Biochemist: The target is bacterial S-adenosylmethionine decarboxylase proenzyme: MKNKICGLHLVLELKGCPFSILDNEEIIKQAIKQASQQSMSTLLSLTSHKFHPMGVTALGLLAESHISIHTWPELGYAAVDVFTCGEFSDPQKACEFLVEFLQAEDYDLITLPRGNKVKKEKIYNKLHEEYEPCQVAN

The starting minibinder is: QEPPLTEAEARRLLREIAAELRRPGGKEAWALLLEVVANSKDNVQRSARRARRRYRRFRAGEPLFSSQ

Co-folded model of the target and the binder:
């Protein structure tokens, strides 16, 4: 067992979503509830916050880890994390559901295997080279 | 093949599908979403076409994300 994957972390960028969908706290909460069902995950708790003048953040705690959604209705954009560690969980289905349910026009999806010995590209160094403020000392 | 939807037709279609989804045994999360869009300032024609396509599949026996 050279590389043991402990979970899959899907980073989903939803683009071109309707303003009214992304600015509705109840819709975003339902999105997490339905996405957890689609991924065959168990939703343990759900917390959300509606920002003023707009925007929603929602966090779903799963027995298998989490789903989170942060929205920018003014941009038609939502940042989504789907992290599952269960052998029978299917985070890809949660993401496919969210693309359709939230009516995204386009999306980007990055799949990150997570594990003690799983090698990953060092994203921090690339971002620093292109996005200077990330290196500001505390 | 189908004629383009006007804004008024799109809003009516969204509301009609939402009403069908709220009948006993319906899909309330999807209905809520369609109602919110129908009453919004968003461009509704794309949403209406997507909803109609998904609803037709549902009527043909496909699950609407969570099977009835």
């Amino acid at each position: 067992m050279k590389n043991k994957i402990c979970g899959l972390h899907l980073v989903l960028e939803l683009k071109g979503c309707p303003f009214s969908i992304l600015d509705n706290e109840e819709i975003i909460k339902q999105a997490i509830k339905q996405a957890s069902q689609q991924s065959m995950s168990t939703l343990l708790s759900l917390t959300s916050h509606k920002f003023h003048p707009m925007g929603v953040t929602a966090l779903g705690l799963l027995a298998e880890s989490h789903i989170s959604i942060h929205t920018w209705p003014e941009l038609g954009y939502a940042a989504v994390d789907v992290f599952t560690c269960g052998e029978f969980s299917d985070p890809q289905k949660a993401c496919e559901f969210l693309v359709e349910f939230l009516q995204a026009e386009d999306y980007d999806l990055i799949t990150l295997p997570r594990g003690n010995k799983v090698k990953k590209e060092k994203i921090y160094n690339k971002l620093h080279e292109e996005y200077e403020p990330c290196q500001v000392a505390n | 093949q189908e004629p383009p939807l006007t804004e008024a037709e799109a809003r009516r279609l969204l509301r009609e599908i939402a009403a069908e989804l709220r009948r006993p045994g319906g899909k309330e999360a999807w209905a809520l979403l369609l109602e919110v869009v129908a009453n919004s300032k968003d461009n509704v024609q794309r949403s209406a076409r997507r909803a109609r396509r998904r609803y037709r599949r549902f009527r043909a026996g496909e699950p609407l994300f969570s099977s009835q």

Structural biologist: All structures and outcomes here are computed, with no affinities measured.

Biochemist: Does the binder gain or lose affinity with p.Leu33Ser/p.Arg46His?

Structural biologist: It is predicted to lose a great deal. Leu33, in the binder's second helix, rests on target Ile21, Ile27 and Phe101, while Arg46, in the third, hydrogen-bonds to the backbone of target Gln103 and touches Glu105. No reliable complex emerges, and either mutation could be responsible.

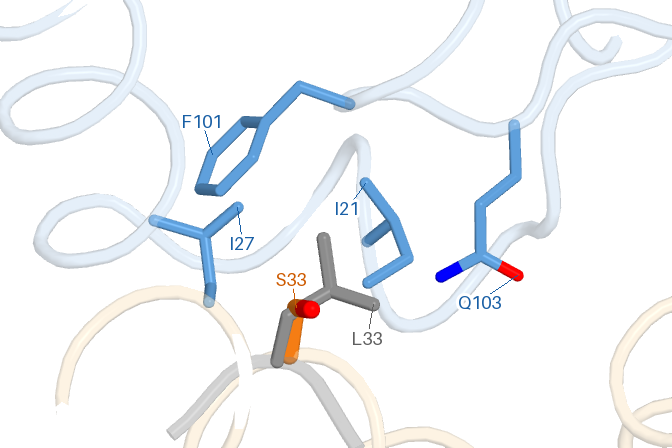
p.Leu33Ser near target Ile21, Ile27 and Phe101, with the old side chain gray, the new orange and target residues blue. Throughout, dashed lines are the polar contacts of just the one model drawn; a bond that most other predictions lack is treated as absent in the text.

Biochemist: Does p.Val37Ser improve on the starting design?

Structural biologist: No, predicted binding declines sharply, and the binder's placement becomes uncertain. Val37, in the second helix, covers target Ile21, probably a poor partner for a small polar side chain.

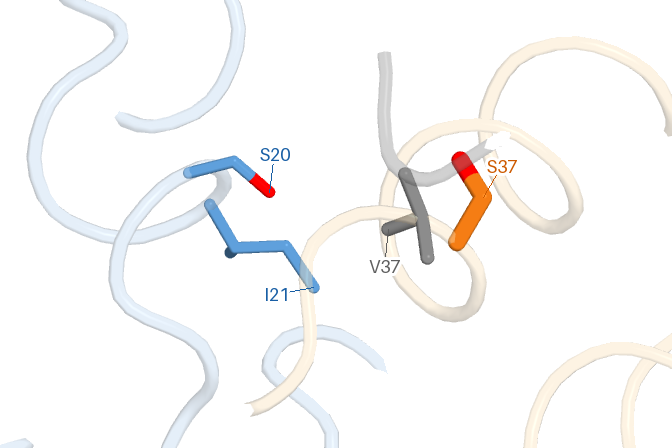
p.Val37Ser on the earlier pose, near target Ser20 and Ile21.

Biochemist: Suppose we introduce p.Arg46Tyr/p.Ser47Asn. What happens?

Structural biologist: Predicted binding weakens. Both original residues hydrogen-bond to target Gln103, whereas their replacements only graze the surface. Binder Arg50 also loses its salt bridge to target Glu100. New hydrogen bonds from Arg50 and the binder's Ser66 backbone apparently fail to compensate.

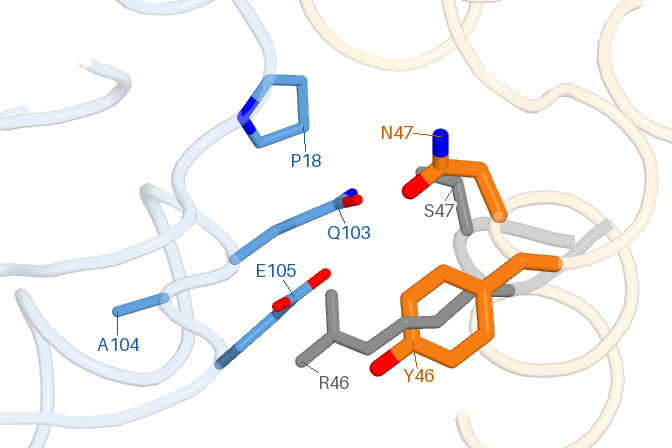
p.Arg46Tyr/p.Ser47Asn near target Pro18, Gln103 and Glu105.

Biochemist: Is p.Val36Leu/p.Ser66Leu likely to strengthen binding?

Structural biologist: No, it is expected to weaken it. Leu36 keeps valine's contact with target Ser20 but trades Ile27 for Ile21 and Asn24, and binder Leu32 leaves target Glu26. The longer side chain may unsettle the second helix, though Leu66, now leaning on target Gln38 from the tail, could also contribute.

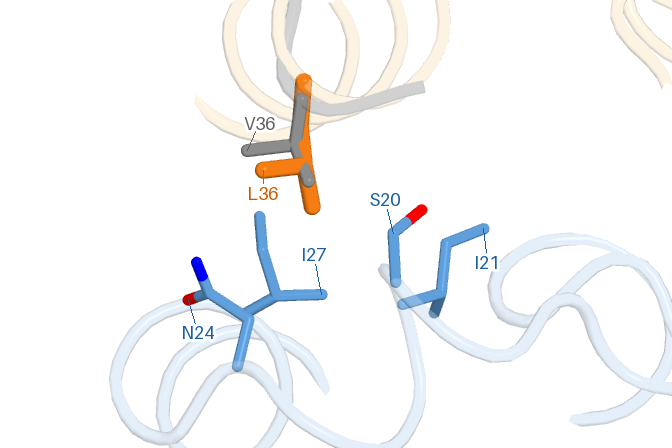
p.Val36Leu near target Ser20, Ile21, Asn24 and Ile27.

Biochemist: Does p.Leu32Ala/p.Val37Ile make a weaker or stronger partner?

Structural biologist: Weaker, the prediction suggests. Ile37 still covers target Ile21, but Ala32 scarcely reaches Ile27 and abandons Glu26, both of which leucine contacts. The binder's loop residue Asp42 also loses its hold on target Pro18 and the Phe19 backbone.

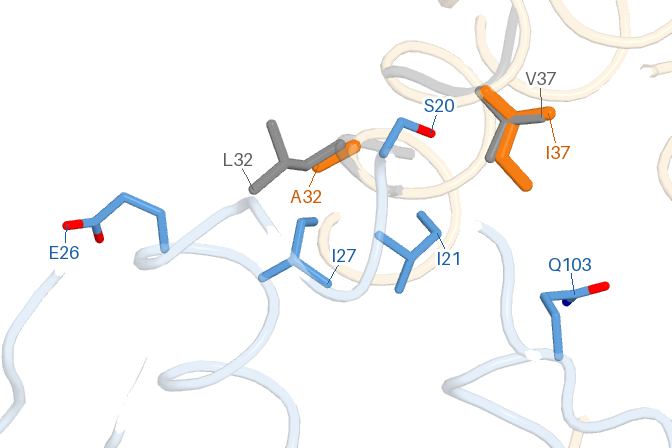
p.Leu32Ala/p.Val37Ile near target Ile21, Glu26 and Ile27.

Biochemist: How would you classify binding with p.Val37Ser/p.Phe65Gln?

Structural biologist: Greatly decreased in the model, with no dependable arrangement. Phe65, in the binder's tail, normally lies against target Phe97 and Glu100. Since p.Val37Ser is damaging alone, this says little about glutamine.

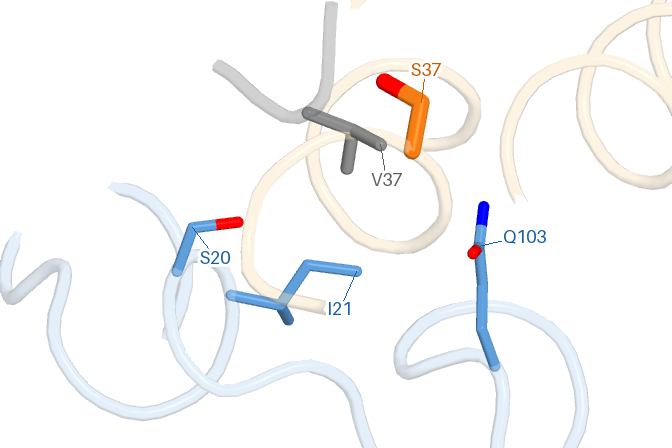
p.Val37Ser on the earlier pose, beside target Ser20, Ile21 and Gln103.

Biochemist: Does p.Arg46Gly/p.Phe65Leu gain or lose affinity?

Structural biologist: It loses heavily in the prediction and finds no convincing fit. Glycine removes the side chain that bonds to target Gln103 and tends to destabilize helices, while leucine removes the aromatic ring beside target Phe97. Their effects cannot be separated.

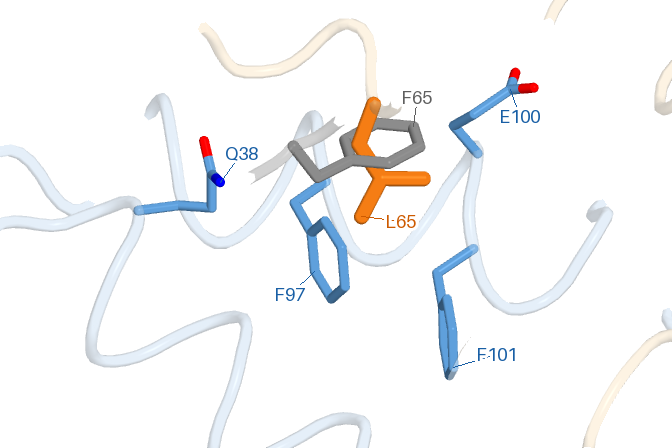
p.Phe65Leu on the earlier pose, near target Phe97, Glu100 and Phe101.

Biochemist: Does p.Leu33Arg improve binding?

Structural biologist: No, computed binding falls steeply, leaving no trustworthy complex. The hydrophobic patch of target Ile21, Ile27 and Phe101 presumably cannot accommodate a long, charged side chain.

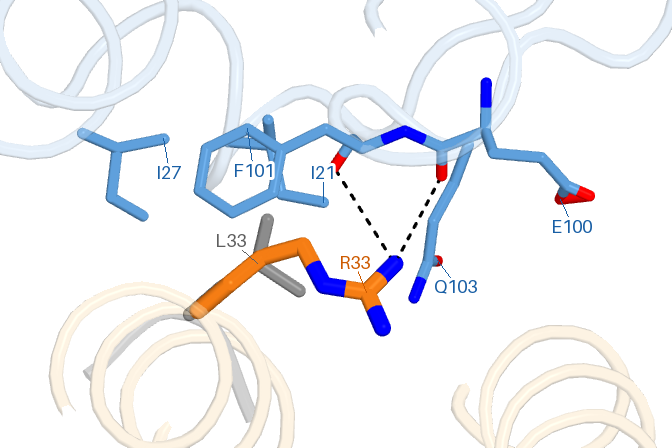
p.Leu33Arg near target Ile21, Ile27 and Phe101.

Biochemist: What would happen with p.Leu33Val/p.Arg53Asn?

Structural biologist: Predicted binding improves, making this the best design so far. Val33 retains leucine's hydrophobic partners, and position 53, in the third helix, has no consistent target contact before or after. Binder Arg50 gains a hydrogen bond to the target's Gln103 backbone, while binder Trp30 leaves Phe101. Smaller valine may let the helices settle differently, but neither mutation is tested alone.

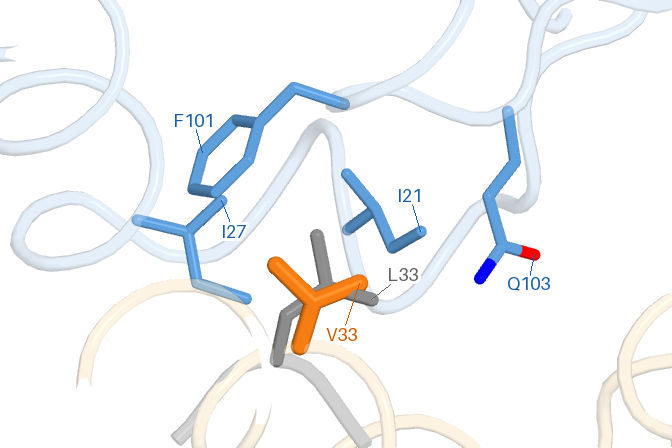
p.Leu33Val near target Ile21, Ile27 and Phe101.

Biochemist: Is adding p.Ser47His likely to strengthen binding?

Structural biologist: No, the prediction is weaker. Histidine keeps the hydrogen bond to target Gln103 and adds contact with Pro18, so the contacts do not explain the decline.

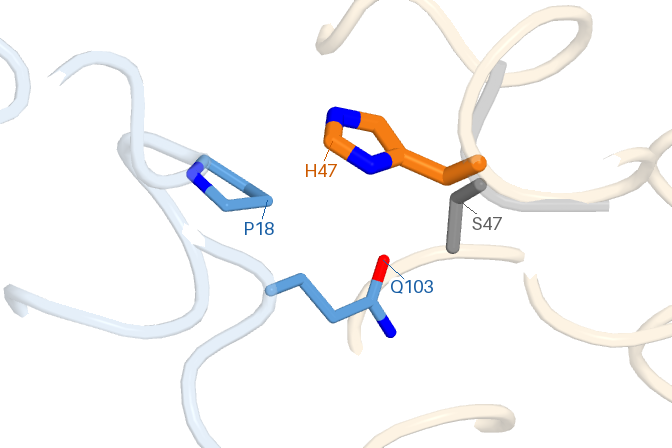
p.Ser47His near target Pro18 and Gln103.

Biochemist: Is the p.Ser47Thr/p.Arg50Phe candidate weaker or stronger?

Structural biologist: Stronger, by prediction, and it becomes the best design so far. Threonine preserves the hydrogen bond to target Gln103 and also nestles against it. Phe50 gives up arginine's salt bridge and hydrogen bonds to lie on target Glu100 and Gln103, whose aliphatic stretches may suit a flat ring. Binder Trp30 also returns to target Phe101.

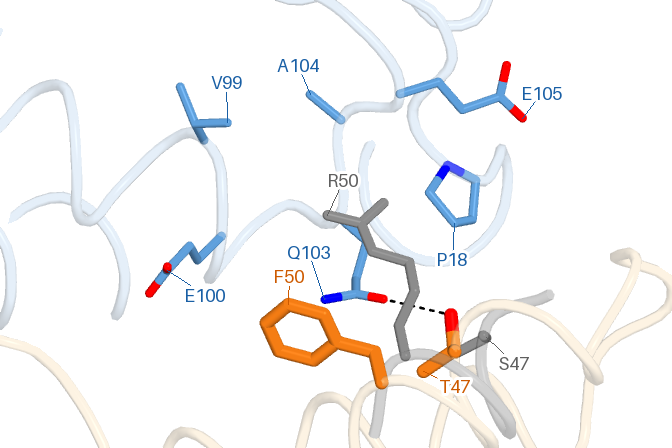
p.Ser47Thr/p.Arg50Phe near target Glu100, Gln103 and Ala104.

Biochemist: How would you classify binding after adding p.Ser66Ala?

Structural biologist: Increased in the model, so this is now the best design so far. Ser66 has no stable target contact, but the Ala66 backbone hydrogen-bonds to target Glu100, and binder Ser67 settles onto Glu96 and Phe97. Alanine's methyl cannot hydrogen-bond, so it probably helps by favoring a suitable tail conformation.

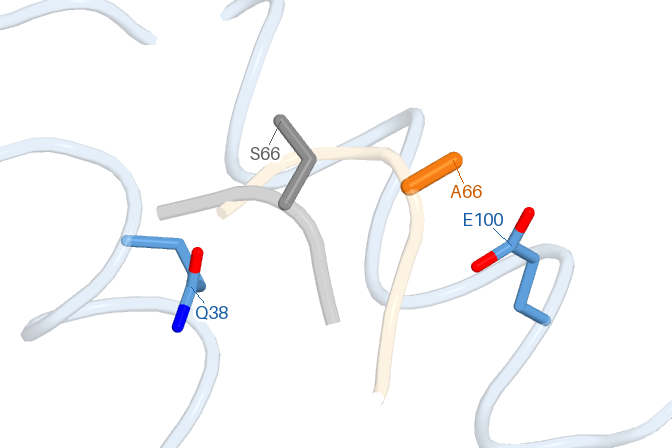
p.Ser66Ala near target Gln38 and Glu100.

Biochemist: Does p.Phe50Arg/p.Arg54Lys gain or lose affinity?

Structural biologist: It loses substantially, and the predicted placement is unreliable. The ring over target Glu100 and Gln103 disappears, and lysine replaces the arginine that forms a salt bridge with Glu100. Lysine keeps the charge, but its own effect is unresolved.

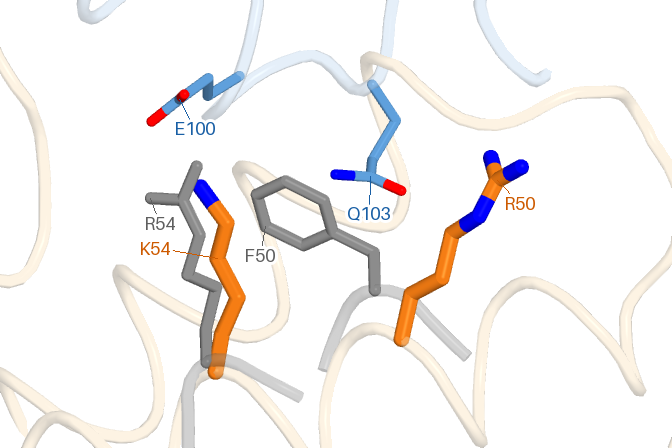
p.Phe50Arg/p.Arg54Lys on the earlier pose, near target Glu100 and Gln103.

Biochemist: Does p.Val37Glu improve on the best design so far?

Structural biologist: No, modelled binding declines greatly. Glutamate hydrogen-bonds to target Ser20 but gives up valine's contact with Ile21, and binder Trp30 and Thr47 no longer press against target Gln103. Even with a new salt bridge from binder Arg46 to target Glu105, polar contacts seem a poor exchange for hydrophobic cover.

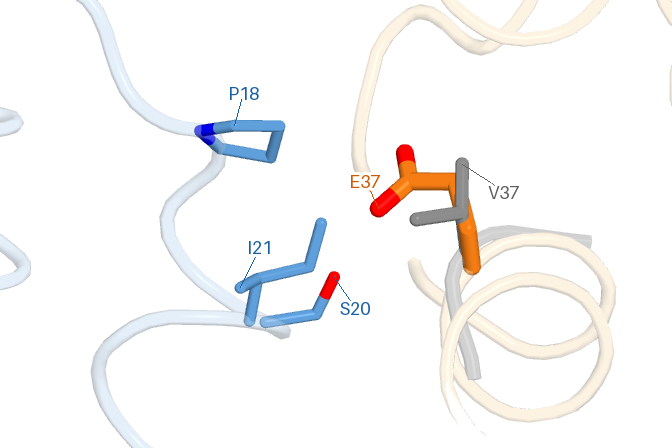
p.Val37Glu near target Pro18, Ser20 and Ile21.

Biochemist: Suppose we introduce p.Val37Glu/p.Phe50Arg together?

Structural biologist: Predicted binding weakens drastically, with no credible complex. Charged residues replace the nonpolar ones on target Ile21 and on Glu100 and Gln103, plausibly undermining both helices' contacts.

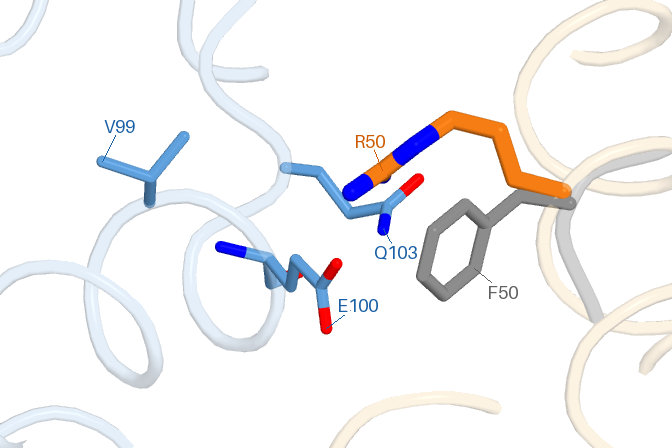
p.Phe50Arg on the earlier pose, near target Val99, Glu100 and Gln103.

Biochemist: Is p.Phe50Arg alone likely to strengthen binding?

Structural biologist: No, it is predicted to weaken it greatly. Arginine hydrogen-bonds to the backbone of target Gln103 and Ala104 but loses the ring's contact with Glu100. The hydrogen bonds from binder Thr47 and Ala66 vanish too. This isolates the value of Phe50 in this design, where it may help position those partners.

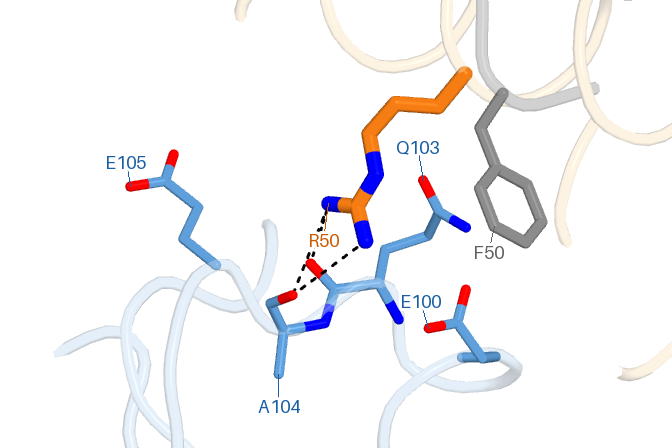
p.Phe50Arg near target Glu100, Gln103 and Ala104.

Biochemist: Does p.Ser40Ala make a weaker or stronger partner?

Structural biologist: Much weaker, the model suggests. Either residue, in the loop after the second helix, only brushes target Ser20, yet the binder's tail loses contacts with target Glu96, Phe97 and Glu100. Local contacts do not explain this; perhaps the hydroxyl shapes the loop.

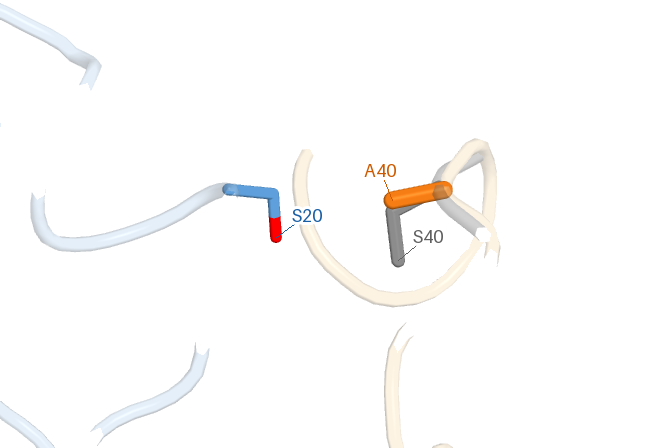
p.Ser40Ala near target Ser20.

Biochemist: How would you classify binding with p.Leu32Ala alone?

Structural biologist: Greatly decreased, as computed. Alanine again seems too short to replace leucine against target Glu26 and Ile27. Binder Trp30 also slips from target Gln103, and Ser67 from Phe97.

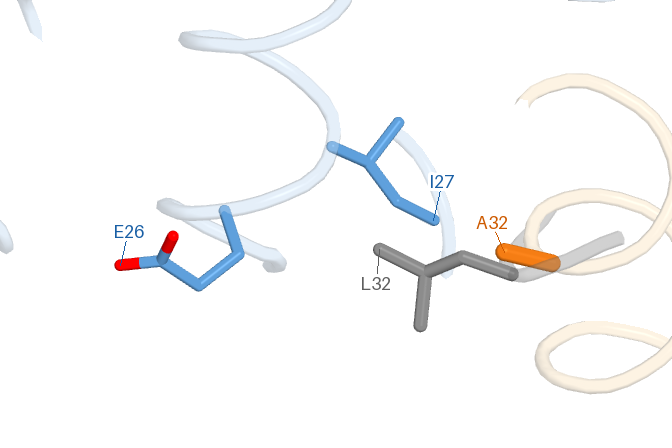
p.Leu32Ala near target Glu26 and Ile27.

Biochemist: Does p.Trp30Tyr/p.Val37Glu gain or lose affinity?

Structural biologist: It is predicted to lose a lot, with no well-defined complex. Trp30, in the second helix, spans target Phe101 and Gln103. Tyrosine is smaller, but p.Val37Glu is already so harmful that we cannot judge it.

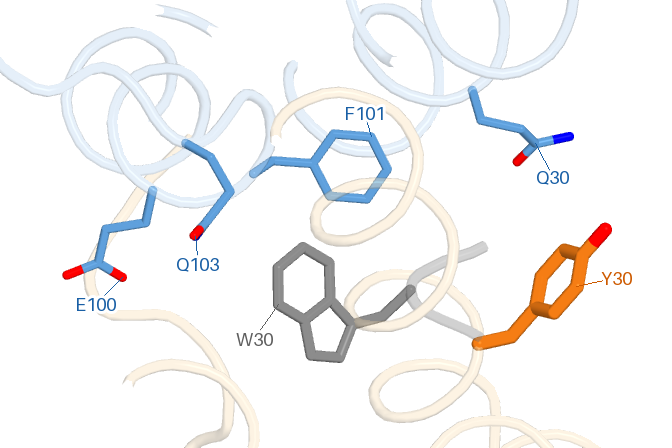
p.Trp30Tyr on the earlier pose, near target Gln30, Phe101 and Gln103.

Biochemist: Which design is best overall?

Structural biologist: The one carrying p.Leu33Val/p.Ser47Thr/p.Arg50Phe/p.Arg53Asn/p.Ser66Ala, with a confidently modelled interface and far better predicted binding than the start: QEPPLTEAEARRLLREIAAELRRPGGKEAWALVLEVVANSKDNVQRTARFARNRYRRFRAGEPLFASQ

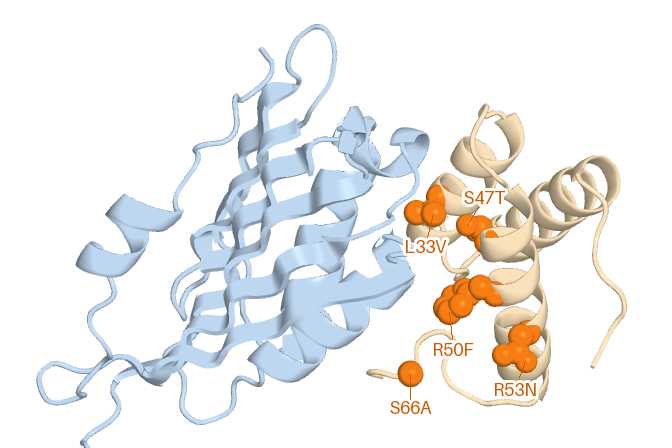
The final complex, with the target pale blue, the binder pale orange and mutated side chains as orange spheres.

Biochemist: What does this target want from a binder?

Structural biologist: The predictions favor hydrophobic cover for target Ile21, Ile27 and Phe101, supplied by binder Ala29, Trp30, Leu32, Val33, Val36 and Val37. Position 32 benefits from leucine's reach, and compact valines suit 33, 36 and 37. Around target Glu100 and Gln103, they favor a ring at binder position 50 and a small hydroxyl-bearing residue at 47, flanked by the polar contacts of Arg46 and Arg54.

The best model also has binder Asp42 hydrogen-bonding to target Phe19 and Ser20, and Phe65 against target Phe97, though neither is tested alone. Alanine is favored at binder position 66 and serine at 40. The predictions argue against polar or charged residues at 33 and 37, shortening Leu32, histidine at 47, and trading Phe50 for arginine, however attractive its hydrogen bonds look.